Mutating a nanobody against an XRE family transcriptional regulator

The target is an XRE family transcriptional regulator from Actinomycetota, or possibly one domain of it: MRVASPRTRRDLATLGAHLAAARKIQDLTQQELAERAGITRGTLVRLEAGEGGPRLEALLAVARVLGFSGALVDAADPLRTEFGRLHAGRADRKRVR

The starting binder is a nanobody (VHH) of 121 residues: QVQLVESGGGLVQAGGSLRLSCAASGYIDSISWMGWFRQAPGKEREGVAAMNLIAGSKLYADSVKGRFTISRDKGKNTVYLQMDSLKPEDTATYYCAAARDSSAYLEFDQWGQGTQVTVSS

The two are predicted to dock like this:
Amino acid sequence: MRVASPRTRRDLATLGAHLAAARKIQDLTQQELAERAGITRGTLVRLEAGEGGPRLEALLAVARVLGFSGALVDAADPLRTEFGRLHAGRADRKRVR
Amino acid sequence: QVQLVESGGGLVQAGGSLRLSCAASGYIDSISWMGWFRQAPGKEREGVAAMNLIAGSKLYADSVKGRFTISRDKGKNTVYLQMDSLKPEDTATYYCAAARDSSAYLEFDQWGQGTQVTVSS
Repeated sequence: MRVASPRTRRDLATLGAHLAAARKIQDLTQQELAERAGITRGTLVRLEAGEGGPRLEALLAVARVLGFSGALVDAADPLRTEFGRLHAGRADRKRVR
Repeated sequence: QVQLVESGGGLVQAGGSLRLSCAASGYIDSISWMGWFRQAPGKEREGVAAMNLIAGSKLYADSVKGRFTISRDKGKNTVYLQMDSLKPEDTATYYCAAARDSSAYLEFDQWGQGTQVTVSS
């Protein structure tokens, strides 16, 4: 992964810690969660440690098994907001310019 | 929308058993957790048990651990709460609840109407 900003590194560490806590709350080992998510245990270890190298697909697969992946996807939905809906027509353009 | 229908409540003597059922219908593909909450008169509603429908993980309140078991029916969106060794303190209205995967972690946003469980001494 390229050099990330200090804020991005902090967010990765916080997200990793939350994933580990959510897993432990459910009494899942890293191996059990990794198997169900279709990733290696080593990938999950890196994700929980806040390393930026794991693919986005791995994060979403883990979140799905833990039971909240839809919340991550929906956070990016511009149509959840008044201004996003107001300007939704702009999203149909092939290019901005 | 998701609809939740509870059944199986009733009156039972202390030491006895009951099995609650909760059937989910509607847009059920989005449900990631189902669980049971209870509310006794004059008290706040409290979580009793929850099950991750994807991972199969189960969570229990300390007060019911070892006595209550949450389970599900394969092929149906039905969960059960087996309640053994019942105590008068377990007397409450029991509510089925569901969390959609669009909710925050363990945030239950769909609720049933409740079923009464009364445990006599």

The site is mostly helical and draws on two stretches of the target, A22 to R36 and R64 to D74, with L28 and G67 in loops. The nanobody meets it with its three binding loops, CDR1, CDR2 and CDR3. Numbering is sequential along each chain and follows no antibody scheme. All structures and outcomes here come from comparing computed models, and none is measured. Each variant is made from the best design so far and judged against it.

1. What does L59M, in the binder's CDR2, do to predicted binding? Result: a predicted loss, so leucine stays. L59 rests against target I25, whereas the methionine variant cannot be placed reliably on the target. A branched leucine may fit this hydrophobic contact better than a longer, more flexible chain.

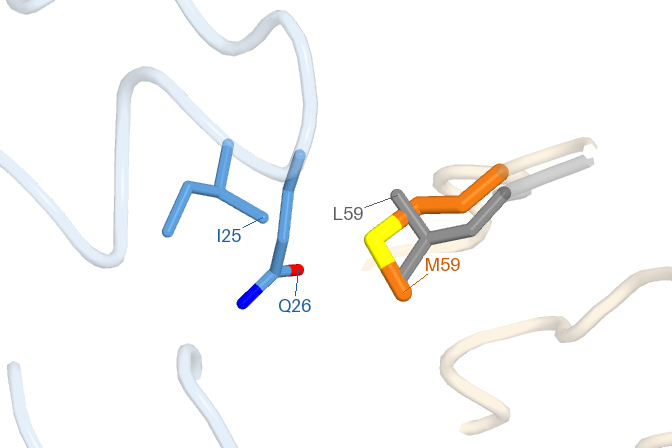
L59M is shown near target I25 and Q26, with the old side chain gray, the new one orange and target residues blue. Each close-up shows one of several predicted models, with close polar atoms joined by dashes; some don't hold up in repeat predictions, and the text doesn't count them.

2. How does W33E, which puts an acid in CDR1, fare? Result: the variant is expected to be a weaker binder and is dropped. Binder W33 lies against target Q26, and with glutamate no dependable binding arrangement emerges. A small charged group probably cannot replace the broad face of the ring.

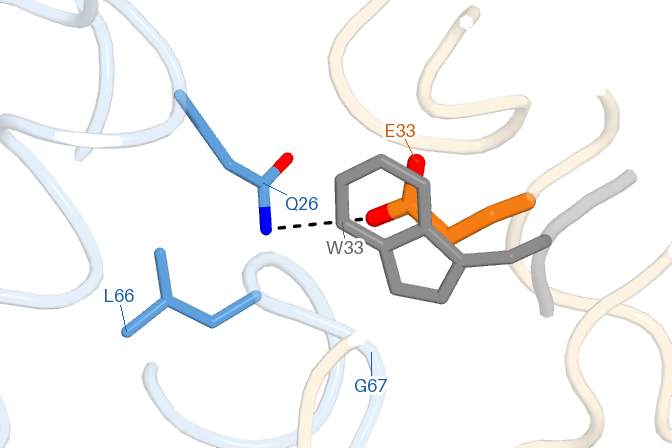
W33E is shown with target Q26, L66 and G67.

3. What follows from D101P in CDR3? Result: a predicted loss, and aspartate is retained. The backbone of binder D101 hydrogen bonds to the backbone of target G70 and A71. Proline lacks an amide hydrogen and restricts loop shape, which could disturb this pairing, but the variant's placement is too uncertain to tell.

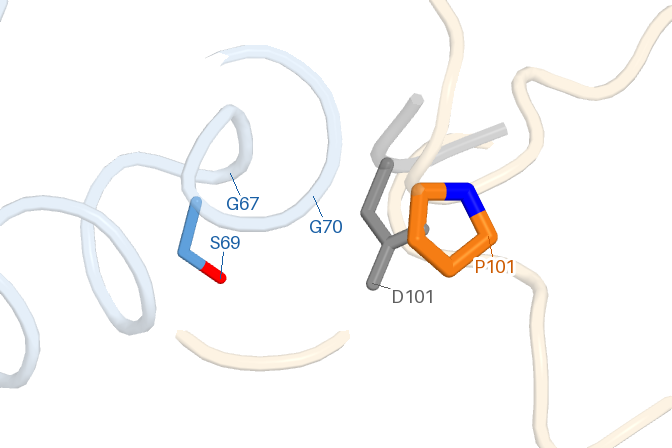
D101P is shown with target G67, S69 and G70.

4. What happens when W33F puts a smaller aromatic ring in CDR1? Result: a weaker binder is expected, so W33 remains. Tryptophan covers target Q26, while the phenylalanine variant has no well-defined position on the target. Aromatic character alone seems insufficient, and the size of the indole or its NH group may matter.

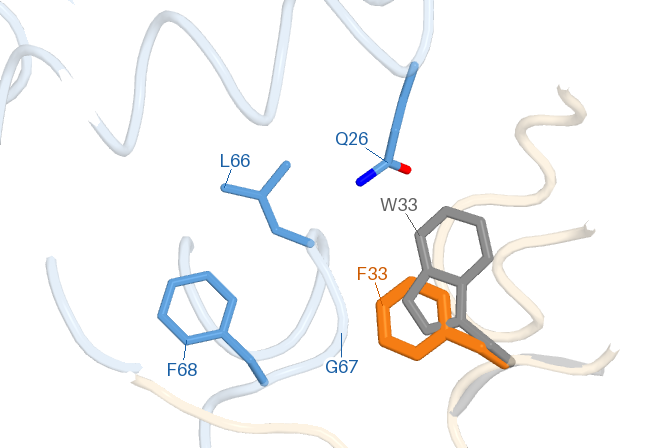
W33F is laid onto the earlier design's pose, with target Q26, L66, G67 and F68.

5. What is the effect of Y105F, which removes a hydroxyl from CDR3? Result: a predicted gain, making this the best design so far. Binder Y105 hydrogen bonds to target Q26 and the A22 backbone, and packs against A22, L66 and F68. F105 gives up those bonds and contacts target A22, I25, Q26 and F68. This largely nonpolar patch may suit a plain ring better, since burying a hydroxyl has a cost that hydrogen bonds do not always repay.

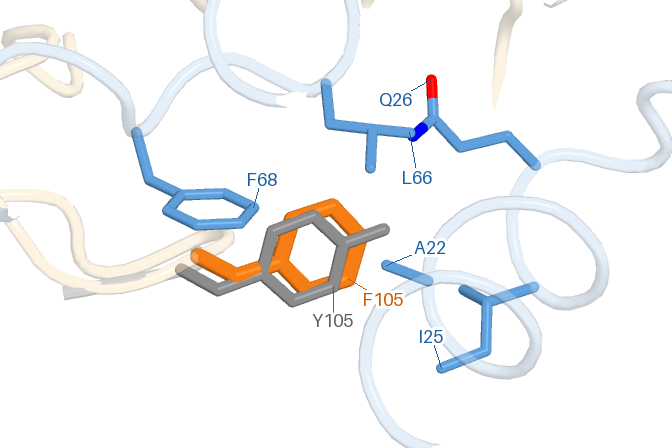
Y105F is shown with target A22, I25, Q26, L66 and F68.

6. With F105 in place, how does A55V in CDR2 compare? Result: predicted binding is about the same, and alanine stays. Binder A55 hydrogen bonds through its backbone to target R36, whereas V55 leans on target L28, R36 and V65. Next door, binder I54 gains a backbone hydrogen bond to R36 and loses contact with target R64. The contacts are rearranged with no evident net benefit.

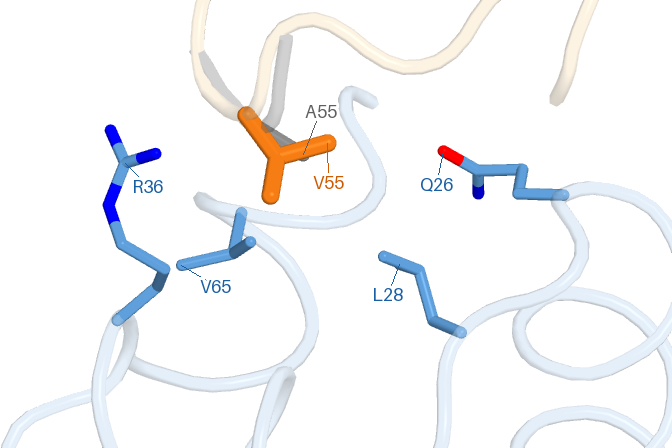
A55V is shown with target Q26, L28, R36 and V65.

7. What does a flexible hydrophobic side chain do in CDR1, as in W33M? Result: a large predicted loss, and the mutation is discarded. In the best design so far, W33 lies against target Q26 and also hydrogen bonds to the backbone of target L66. Methionine offers neither a flat ring nor a side-chain donor, which may be why no convincing complex is modelled.

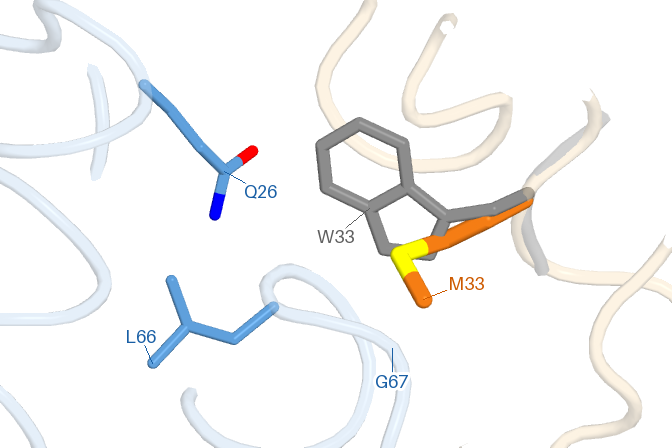
W33M is laid onto the earlier design's pose, with target Q26, L66 and G67.

8. How does the small, polar replacement W33S fare? Result: this variant is expected to be a much weaker binder, so tryptophan is kept. Its position on the target is unresolved. Serine can donate a hydrogen bond, but it is probably too short to reach the target L66 backbone or cover Q26 as tryptophan does.

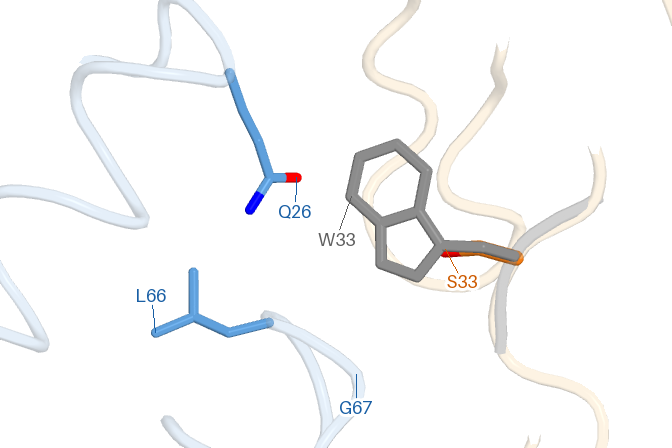
W33S is laid onto the earlier design's pose, with target Q26, L66 and G67.

9. What comes of L59Y, an aromatic substitution in CDR2? Result: the predicted loss is large, and L59 stays. Leucine contacts target I25, while the tyrosine variant yields no trustworthy interface. Taken with L59M, this suggests that the shape of leucine matters as well as its hydrophobicity.

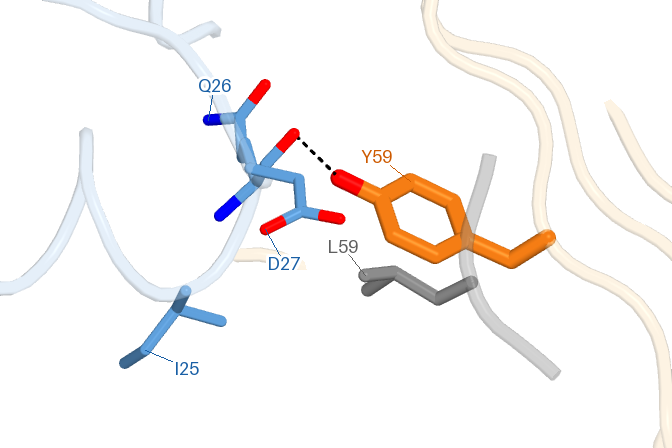
L59Y is shown with target I25, Q26 and D27.

10. What happens when S57D adds a negative charge to CDR2? Result: a much weaker binder is expected, and serine is retained. Binder S57 sits against target Q26 and hydrogen bonds to it, but the aspartate variant cannot be positioned with confidence. Aspartate lacks the hydroxyl donor and is costly to shield from water, either of which could be responsible.

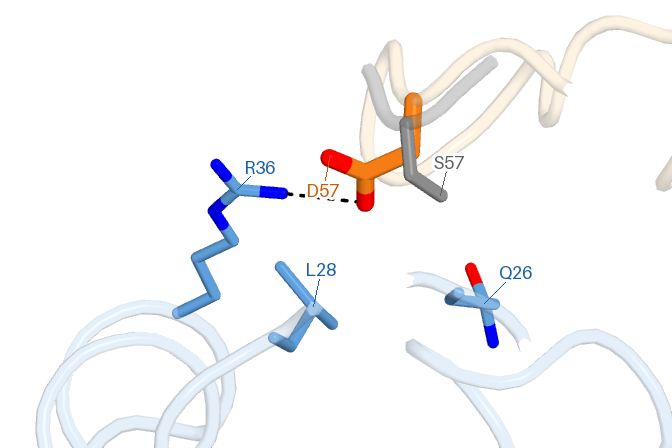
S57D is shown with target Q26, L28 and R36.

11. What happens when S103K adds a positive charge to CDR3? Result: essentially no predicted change, and the mutation is not carried forward. Serine and lysine alike only graze target G67, F68 and A71. The position seems peripheral enough to accept a very different side chain.

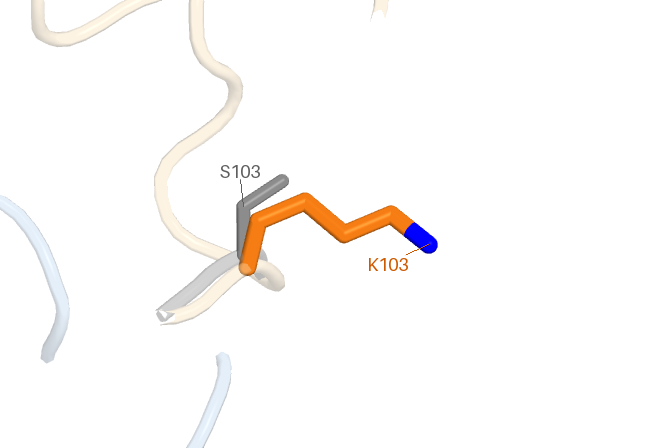
S103K is shown with no target residue close enough to be drawn.

12. How does D101P fare now that CDR3 also carries F105? Result: predicted binding holds about level, and D101 stays. The backbone hydrogen bonds to target G70 and A71 give way to a glancing contact with the same residues. The same mutation gives a predicted loss in the starting design, so its cost appears to depend on the rest of the binder. The contacts do not explain the difference.

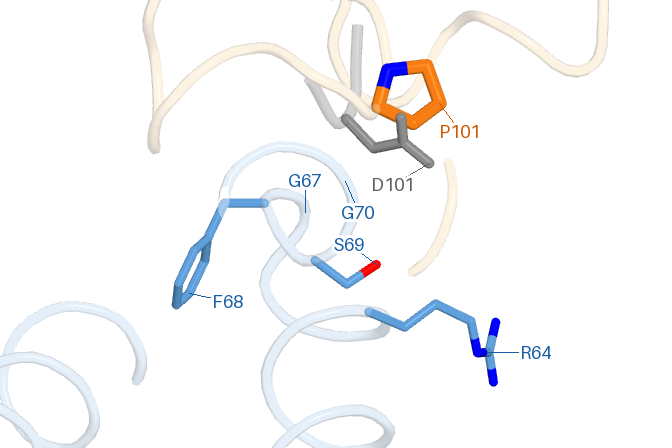
D101P is shown with target R64, G67, F68, S69 and G70.

13. What is the effect of A99Q, which lengthens a CDR3 side chain? Result: the variant is expected to be a stronger binder, and Y105F/A99Q becomes the best design so far. Binder A99 has no consistent contact with the target, whereas Q99 hydrogen bonds to the backbone of target G67. Glycine leaves its backbone accessible, and glutamine has the reach to use it. The new bond apparently outweighs the contact that binder F105 loses with target I25.

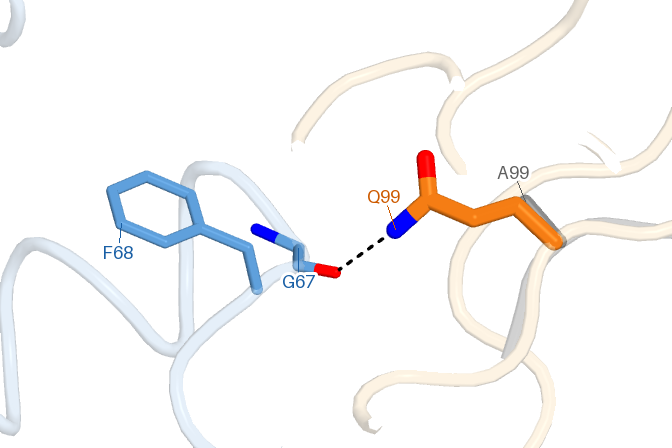
A99Q is shown with target G67 and F68.

14. What follows from N52M, a polar-to-nonpolar change in CDR2? Result: a large predicted loss, so asparagine remains. Binder N52 hydrogen bonds to target Q26 and the V65 backbone, bridging the two stretches of the site. A methionine side chain cannot reproduce that bridge, a likely reason why the variant finds no reliable placement.

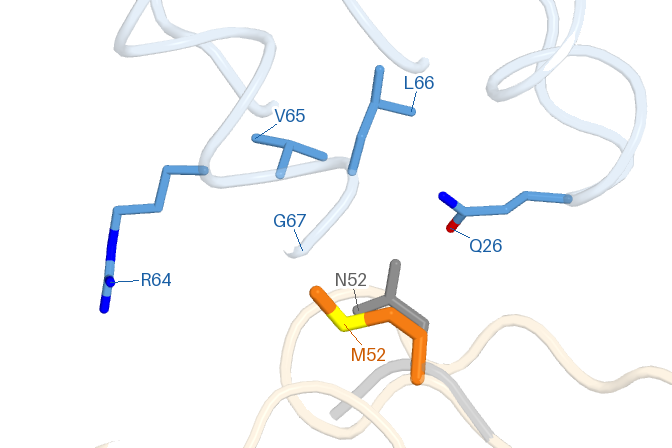
N52M is shown with target Q26, R64, V65, L66 and G67.

15. How does A55L in CDR2 compare? Result: a predicted gain, and Y105F/A99Q/A55L is now the best design so far. L55 keeps alanine's backbone hydrogen bond to target R36 and adds packing against R36 and V65. Binder I54 also gains a backbone hydrogen bond to R36, while binder F105 loses contact with target Q26. Leucine branches farther from the backbone than valine, which may let it add packing while preserving the bond that V55 lacks.

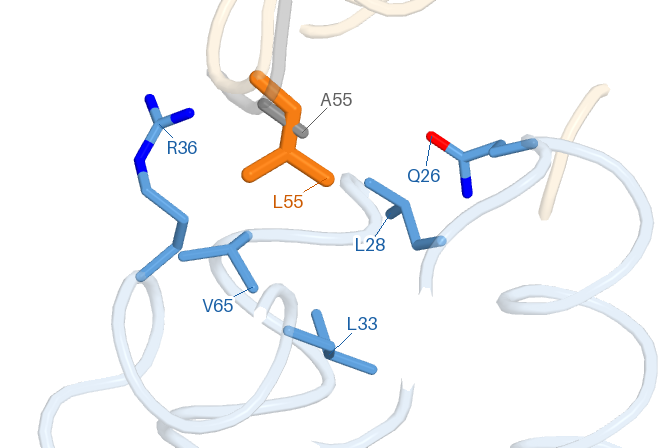
A55L is shown with target Q26, L28, L33, R36 and V65.

16. What does L55G do at the same position? Result: the variant is expected to be a much weaker binder, so leucine stays. G55 retains the backbone hydrogen bond to target R36 but loses the packing on R36 and V65, and binder I54 lets go of both residues. Binder F105 regains target I25 and Q26, evidently without making up the difference. Leucine probably both fills space and steadies a loop that glycine leaves flexible.

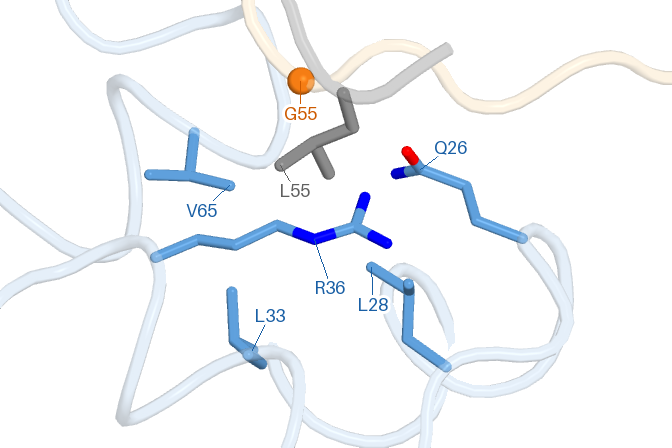
L55G is shown with target Q26, L28, L33, R36 and V65.

17. What comes of S57T, which adds a methyl group in CDR2? Result: little predicted difference, and serine is kept. T57 preserves the hydrogen bond and packing with target Q26 and also touches target L28. Alongside S57D, this suggests that a small, neutral hydroxyl side chain is what counts, with the extra contact adding little.

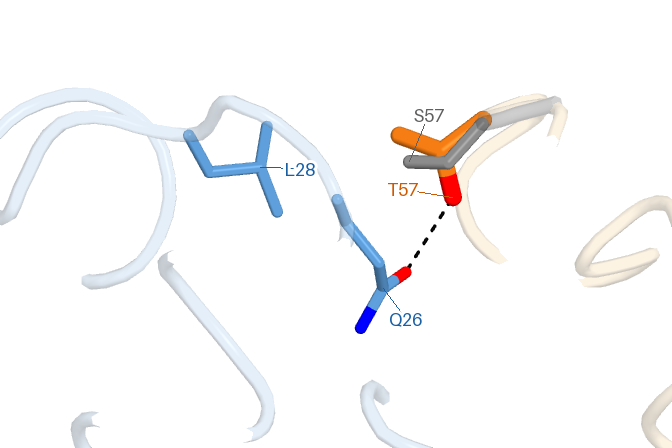
S57T is shown with target Q26 and L28.

18. What is the effect of S32H in CDR1? Result: a large predicted loss, and S32 remains. Serine nestles against target G67 and hydrogen bonds to its backbone. Histidine still touches G67 but bonds to the backbone of target R64 instead and packs against that residue, while binder F105 regains target Q26. The added contacts do not account for the outcome, and the close fit of serine to the G67 backbone may simply be worth more.

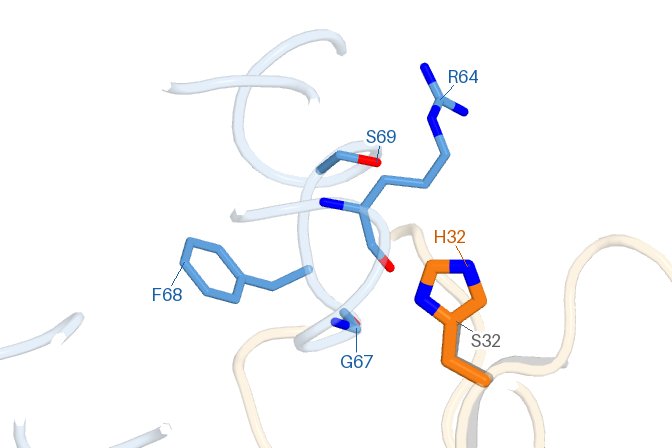
S32H is shown with target R64, G67, F68 and S69.

19. How does I28T, a more polar choice in the binder's CDR1, fare? Result: predicted binding is essentially unchanged, and isoleucine stays. Neither residue makes a lasting contact with the target, so there is probably little for this mutation to alter at the interface.

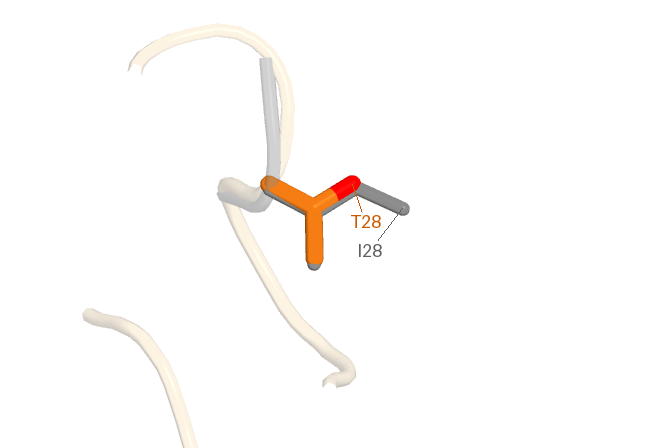
I28T is shown with no target residue near enough to be drawn.

The best design overall is A55L/A99Q/Y105F. It is expected to be a much stronger binder than the starting nanobody, although confidence in its modelled interface is only moderate.

Its sequence is: QVQLVESGGGLVQAGGSLRLSCAASGYIDSISWMGWFRQAPGKEREGVAAMNLILGSKLYADSVKGRFTISRDKGKNTVYLQMDSLKPEDTATYYCAAQRDSSAFLEFDQWGQGTQVTVSS

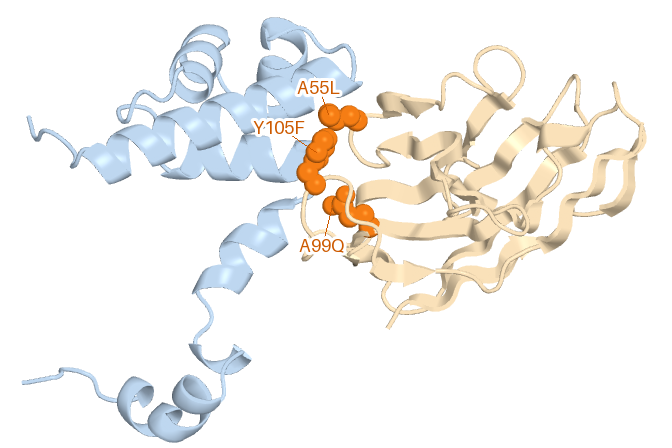
The whole final complex is shown with the target pale blue, the binder pale orange and the side chains changed by A55L/A99Q/Y105F as orange spheres.

For this target, the predictions favor a binder that surrounds target Q26 and hydrogen bonds to the target backbone from V65 to G67. Binder W33 and N52 each do both, calling for a large ring with an NH donor at 33 and a short amide at 52. A small hydroxyl side chain at binder position 57, serine or threonine, also engages Q26. The backbone of target G67 is best met by serine at binder position 32 and the longer reach of glutamine at 99.

Around this polar center, the predictions favor hydrophobic side chains of particular shapes: binder F105 against target A22, L66 and F68, binder L59 against target I25, and binder I54 and L55 against target V65, with their backbones bonded to target R36. Binder D101 pairs with the backbone of target G70 and A71, although proline is tolerated there once F105 is present. Binder positions 28 and 103 appear indifferent to the mutations tried.

The changes to avoid in the binder, according to the predictions, are replacing W33, even with phenylalanine, and placing methionine at 52, aspartate at 57, histidine at 32, glycine at 55, or methionine or tyrosine at 59. Extra contacts alone do not ensure a predicted gain. The favored side chains suit their own patch while leaving the central hydrogen bonds from binder S32, N52 and S57 to target G67 and Q26 in place.